# Design review of a nanobody against an Actinomyces DUF3168 domain-containing protein

The target was a DUF3168 domain-containing protein from Actinomyces.

Target sequence: MTATPRAVDAKEILLTWLTDQVSVPVVSTRPDNKDAPATFVRLLLTGGTGRHDRALHTTQLTIDSYAPTTAAAVELALAVDAAVHGAVAGLSPVVRVSGTSPSESPDPDTTSARATATYQITTRLLT

Starting nanobody sequence: EVQLVESGGGLVQAGGSLRLFCAASGFDISTFITAWLRQAPGKRREWVALIFSGGVTSYADSVKDRFTISRDNAKNTVSLQMNSLKPEDTAIYFCARGGSIEQGLWGQGTQVTVSS

Co-folded model of the target and the binder:
């Protein structure tokens, strides 16, 4: 054992994963209001417990789903929820996902409806 | 088997119209989000339109007011009516079932070519 293992960039791998899994734009920066599509998903790194159990790292991601109506935003958020949980089987370094049910969360900076959920993403350290 | 198949593409003059179809088999298309995407040569794939299970629709700014997405539950199809076509609309058009547990279900695409 000569080098300390490094954590995976969980936001980057989840951004790529979700871009492949959902049919709408997935971004890490909210578009300008005049250029924002009516429907998109935004991914934010919002914390996490960090390294634990010698070989694991947990990252917290907050995911916003925007759509023209509240019902559509919740539907999109539930589809995103399935894709995030699917990462356990489909995205090699991910070993555990836990998260909240989507909640309605109006964005004061836009007229689109928004639903928000927060996820704890546990990954294996790089060796 | 779960499948999406696109059809209705072809060659059309600028200002013309085409209607694309996305036929679903193995699942009920009305219970999922369905999207149309397109990819022109040398460009990234871009989102065009989508329809939610409840029937709400959303469009990219570049096609708004020219394209209409709709669903026919009896035929298990989603369609894209494309009016006032421009050479910039030339691309392979794909339909996709988005946001489900079985993510990334795509058709093979249908070519649309708009001549000036």
């Amino acid at each position: 054992m000569t080098a300390t293992p490094r954590a995976v960039d969980a936001k980057e791998i989840l951004l790529t994963w979700l871009t492949d899994q959902v049919s709408v734009p997935v971004v890490s920066t909210r578009p300008d209001n005049k250029d924002a599509p009516a429907t998109f998903v935004r991914l934010l790194l919002t914390g996490g417990t960090g390294r634990h159990d010698r070989a694991l790292h947990t990252t917290q991601l907050t995911i916003d789903s925007y759509a023209p109506t509240t019902a559509a935003a919740v539907e999109l958020a539930l589809a995103v929820d399935a894709a995030v949980h699917g990462a356990v089987a489909g995205l090699s370094p991910v070993v555990r996902v836990s998260g909240t049910s989507p909640s309605e969360s109006p964005d004061p900076d836009t007229t689109s409806a928004r639903a928000t959920a927060t996820y704890q993403i546990t990954t294996r350290l790089l060796t | 088997e779960v499948q999406l198949v696109e059809s209705g593409g072809g060659l059309v003059q600028a200002g013309g119209s085409l209607r694309l179809f996305c036929a679903a088999s193995g699942f009920d298309i009305s219970t999922f989000i369905t999207a149309w995407l397109r990819q022109a040569p040398g460009k990234r794939r871009e989102w065009v339109a989508l329809i939610f299970s409840g029937g709400v629709t959303s469009y990219a700014d570049s096609v708004k007011d020219r394209f209409t997405i709709s669903r026919d539950n009896a035929k298990n199809t989603v369609s894209l009516q494309m009016n006032s076509l421009k050479p910039e609309d030339t691309a392979i058009y794909f339909c996709a079932r988005g946001g489900s547990i079985e993510q990334g279900l795509w058709g093979q695409g249908t070519q649309v070519t708009v001549s000036s």

None of these binders was made or tested; all structures and binding effects are predictions.

1. The first candidate carried Q103F in the binder's CDR3 (numbered sequentially along the chain), where the glutamine had no lasting contact with the target. The calculation strongly disfavored it, and the starting design was kept. The mutant could not be placed reliably on the target, and the contacts did not explain why this position mattered.

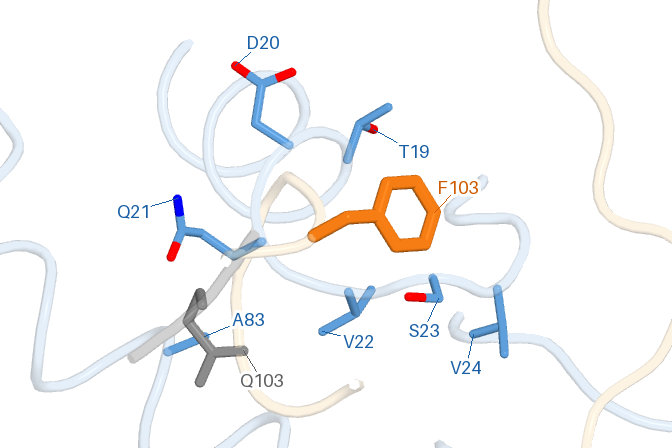
Q103F overlaid on the earlier pose near target Q21, V22 and S23, with the old side chain in gray, the new one in orange and target residues in blue. Only one of the repeated predictions is pictured each time, with dashes for its possible hydrogen bonds; some don't hold up in repeat predictions, and the text doesn't count them.

2. S100I replaced a CDR3 serine that also lacked a steady partner on the target. Predicted affinity was much higher, and this candidate became the best design so far. I100 lay against target Q21 and A79, both in helices, so the gain probably came from a branched nonpolar side chain covering surface that serine had left open.

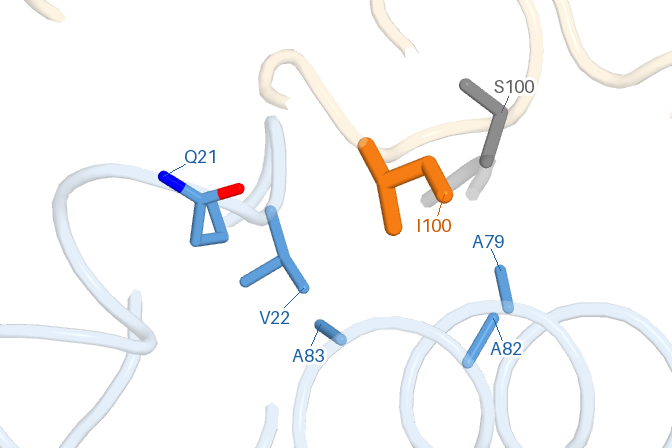
S100I with target Q21, V22, A79, A82 and A83.

3. G98L added a side chain to a CDR3 glycine that only grazed target A79. Predicted affinity was essentially unchanged, and the mutation was not adopted. L98 settled against target V22 and S23, but I100 left target A79, and the backbone hydrogen bonds from binder G99 to target S23 and binder I101 to target Q21 disappeared. Gains and losses apparently cancelled.

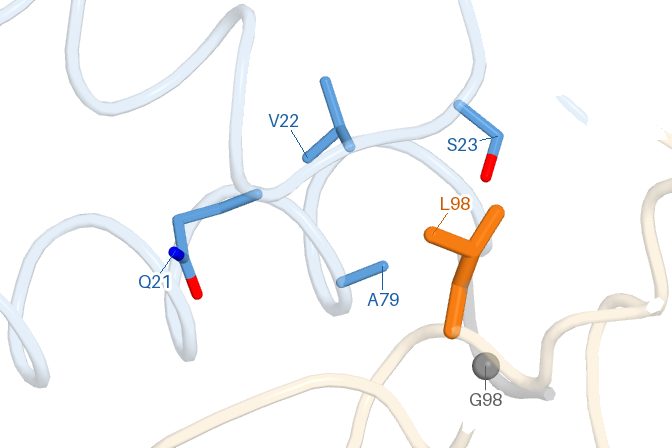
G98L with target Q21, V22, S23 and A79.

4. This candidate combined V56P in CDR2 with I101K in CDR3. V56 had rested on target P68, while I101 shared a backbone hydrogen bond with target Q21. The result was a poorer predicted binder, and both mutations were dropped. P56 still met P68; K101 kept the backbone bond, lay against target D20 and Q21, and formed a salt bridge with D20. Binder I33 also gained a backbone hydrogen bond to target E75. Proline may have strained CDR2 enough to outweigh these additions, but neither mutation was tried alone.

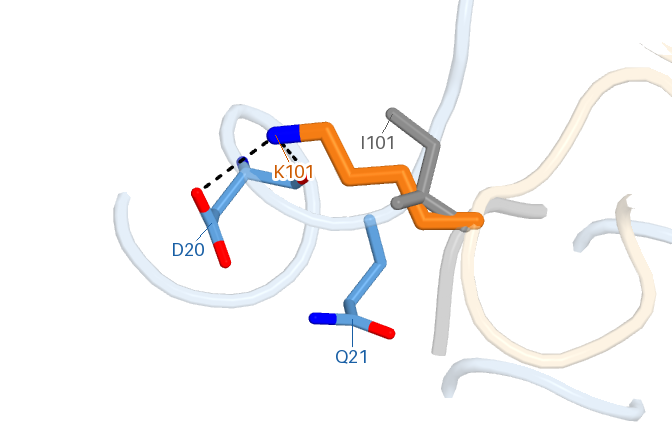
I101K beside target D20 and Q21.

5. I101P put proline at the position whose backbone bonded to that of target Q21. The modelled interface deteriorated, so isoleucine stayed. P101 touched Q21, but the hydrogen bond was gone. Proline lacks an amide hydrogen and restricts backbone geometry, either of which could have broken the pairing.

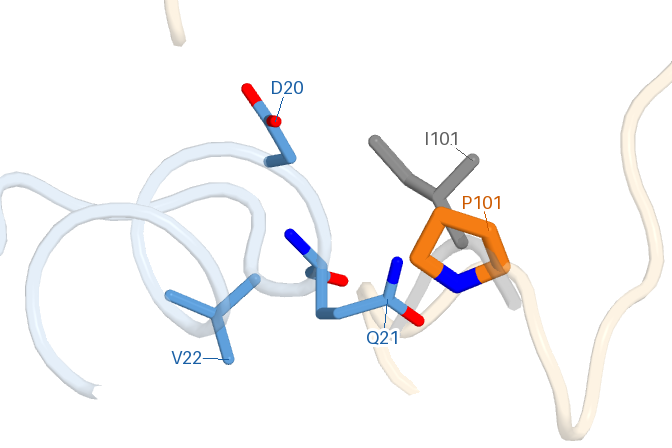
I101P beside target D20, Q21 and V22.

6. F32Y in CDR1 was paired with I101R. F32 had only brushed target E75, and I101 had its backbone bond to target Q21. The calculation had no real preference, leaving the best design so far in place. Y32 remained marginal, while R101 kept the bond, leaned on Q21 and formed a salt bridge with target D20. Again that charge pair came without a net benefit, perhaps because water competes well for exposed charges.

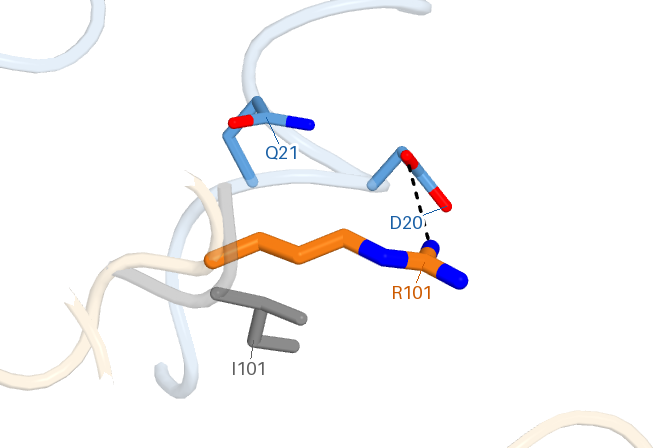
I101R beside target D20 and Q21.

7. F32K placed a positive charge where the binder's phenylalanine made glancing contact with target E75. Predicted affinity was far lower, and F32 was retained. No dependable binding arrangement emerged, despite the nearby acid. Since tyrosine had seemed tolerated, an aromatic ring here may have supported the binder's own loop structure.

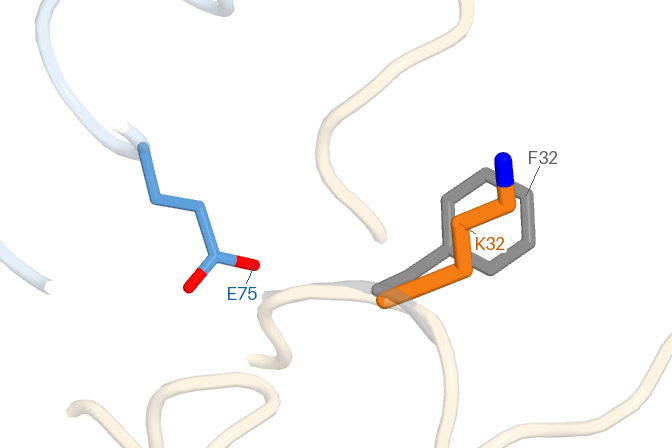
F32K overlaid on the earlier pose near target E75.

8. F52L changed the CDR2 phenylalanine that sat against target A67, A72 and E75. This candidate was a much poorer predicted binder and was set aside. Its position on the target was uncertain. Leucine is nonpolar too, which suggested that the site needed the breadth or flatness of the ring.

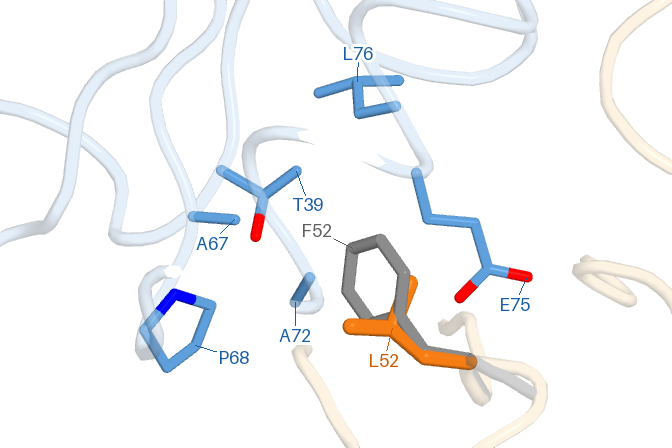
F52L overlaid on the earlier pose near target A67, A72 and E75.

9. S58D in CDR2 was combined with G98L. S58 had hydrogen-bonded to target T39, and G98 had scarcely reached target A79. The modelled interface improved, and both mutations entered the best design so far. D58 kept a bond to T39, added bonds to the backbone of target A38 and T39, and pressed against T39 and P68. L98 made the same trade as in candidate 3, and binder I33 gained contact with target L76. Because G98L alone had been neutral, the benefit probably came from aspartate, whose carboxylate suits the backbone amides of a loop.

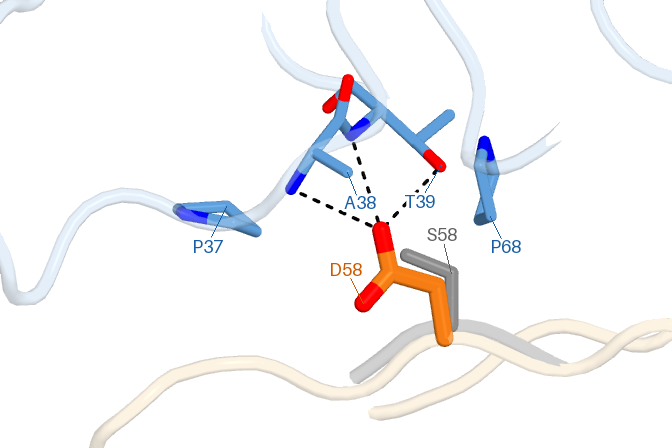
S58D with target P37, A38, T39 and P68.

10. L50F enlarged a CDR2 leucine that touched target T39. It was heavily disfavored by the calculation, and leucine stayed. F50 still touched T39, so the contacts offered no explanation; the ring may have crowded neighboring binder residues.

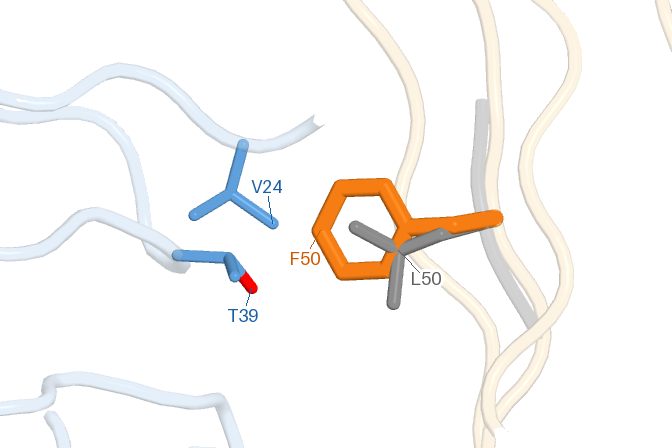
L50F with target V24 and T39.

11. I33N and D58Y were introduced together. I33 in CDR1 had lain against target E75 and L76, while D58 bonded to target A38 and T39 and touched P68. Predicted affinity fell sharply, and neither mutation was kept. The complex could not be modelled with confidence. Losing either the nonpolar contact or the carboxylate's hydrogen bonds could have been responsible.

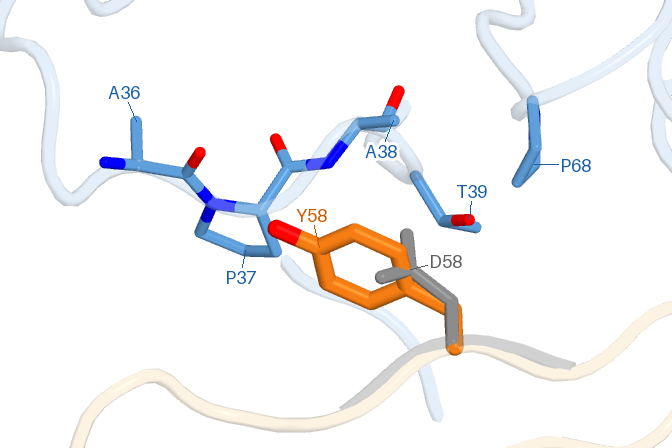
D58Y overlaid on the earlier pose near target A38, T39 and P68.

12. F52N put a small polar amide in place of the ring that covered target A67, A72 and E75. The calculation strongly disfavored the change, which was discarded. As with leucine, no convincing placement was found, consistent with a need for a large nonpolar surface here.

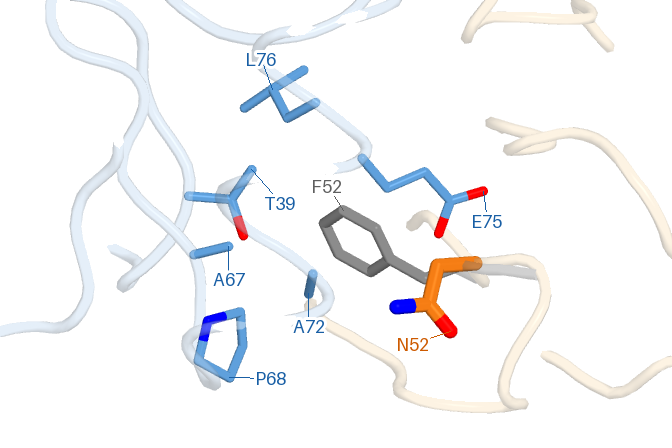
F52N overlaid on the earlier pose near target A67, A72 and E75.

13. G99P replaced a CDR3 glycine in faint contact with target A79 and A82. This was a better predicted binder and became the best design so far. P99 fitted against target Q21 and A79, and binder I100 gained packing and backbone hydrogen bonds with Q21, although binder L50 lost contact with target T39. Proline probably filled space while steadying the loop. Unlike I101 in candidate 5, G99 had no backbone bond to the target left to lose, since its bond to S23 had gone when L98 arrived.

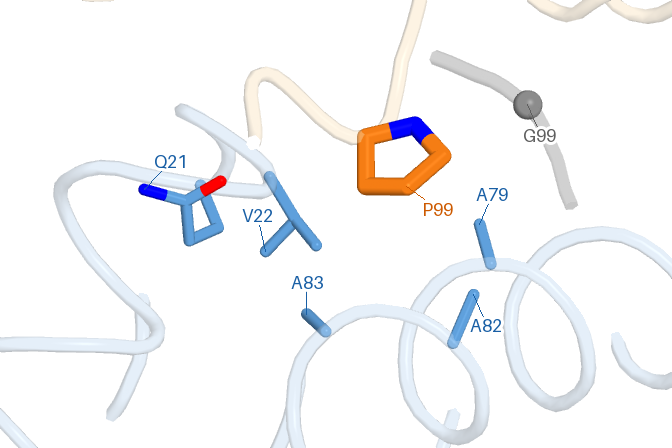
G99P near target Q21, A79 and A82, with the previous binder overlaid on the new pose.

14. The next candidate paired S53T with D58Y, both in CDR2. S53 had hydrogen-bonded to target E75 through both backbone and side chain, and D58 held target A38, T39 and P68. Predicted affinity was much lower, and the pair was rejected. No reliable complex was obtained. D58Y was a natural suspect, being shared with candidate 11, but it was never isolated, and threonine's extra methyl group could also have disturbed the bonds to E75.

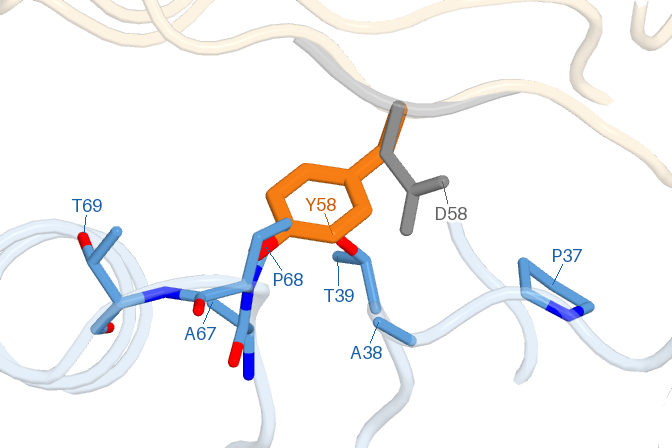
D58Y overlaid on the earlier pose near target P37, A38, T39 and P68.

15. F52A cut the side chain facing target A67, A72 and E75 down to a methyl group. The modelled interface deteriorated severely, so F52 remained. A52 hardly reached A72 and E75, and a new contact between binder V56 and target T69 evidently did not compensate. Alanine, like leucine and asparagine, apparently could not fill the ring's space.

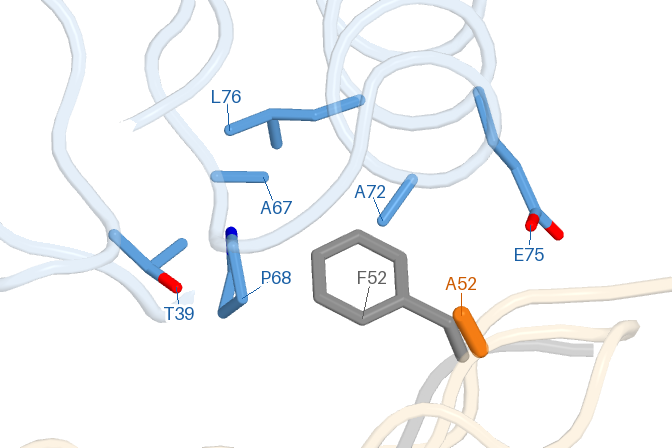
F52A with target A67, A72, E75 and L76.

16. F32Y was tried alone, adding a hydroxyl to the ring that skimmed target E75. Predicted affinity stayed about level, and the best design so far was unchanged. Y32 touched E75 just as lightly, while binder L50 regained contact with target T39. This supported the inference that the ring mattered and the hydroxyl added little.

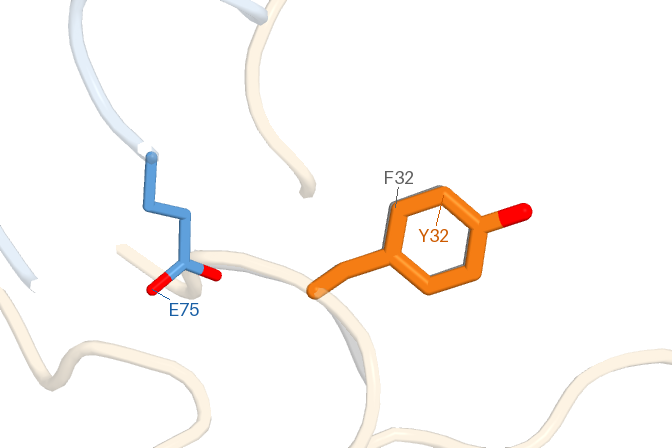
F32Y beside target E75.

The best design overall was candidate 13, which carried S58D, G98L, G99P and S100I. It was a far better predicted binder than the starting nanobody, and its interface was modelled with confidence.

Final sequence: EVQLVESGGGLVQAGGSLRLFCAASGFDISTFITAWLRQAPGKRREWVALIFSGGVTDYADSVKDRFTISRDNAKNTVSLQMNSLKPEDTAIYFCARLPIIEQGLWGQGTQVTVSS

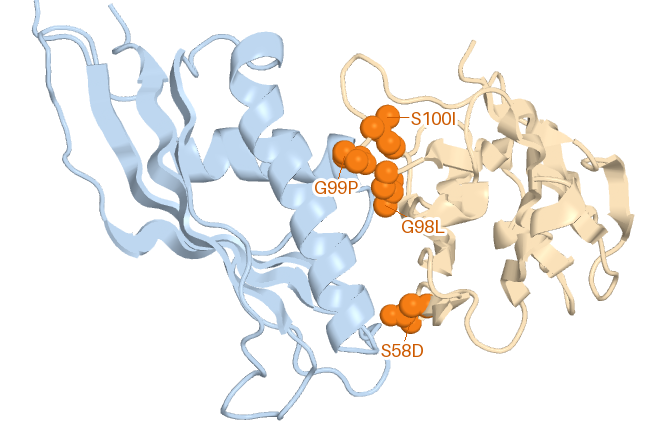
The final complex, with the target in pale blue, the binder in pale orange and the side chains changed from the start as orange spheres.

On this target, the predictions favored a binder with an aromatic F52 against target A67, A72 and E75, and an aspartate at 58 bonding to the target's A38 and T39 loop. Around them, binder S53 hydrogen-bonded to target E75, nonpolar I33 covered target E75 and L76, and V56 met target P68, though these positions were only changed alongside others. In the framework, binder W47 lay on target S23, V24, P25 and P37, and binder L37 on S23. Binder D61 sat near the like-charged target D35, with untested consequences.

In CDR3, the predictions favored nonpolar side chains combined with backbone hydrogen bonds: L98 on target V22, P99 on target Q21 and A79, and I100 and I101 bonding to Q21, with I101 also reaching target A82. Candidates with a salt bridge to target D20 brought no predicted gain. The calculation disfavored smaller residues at binder position 52, phenylalanine at 50 or 103, lysine in place of the ring at 32, proline at 101, and both pairs containing tyrosine at 58.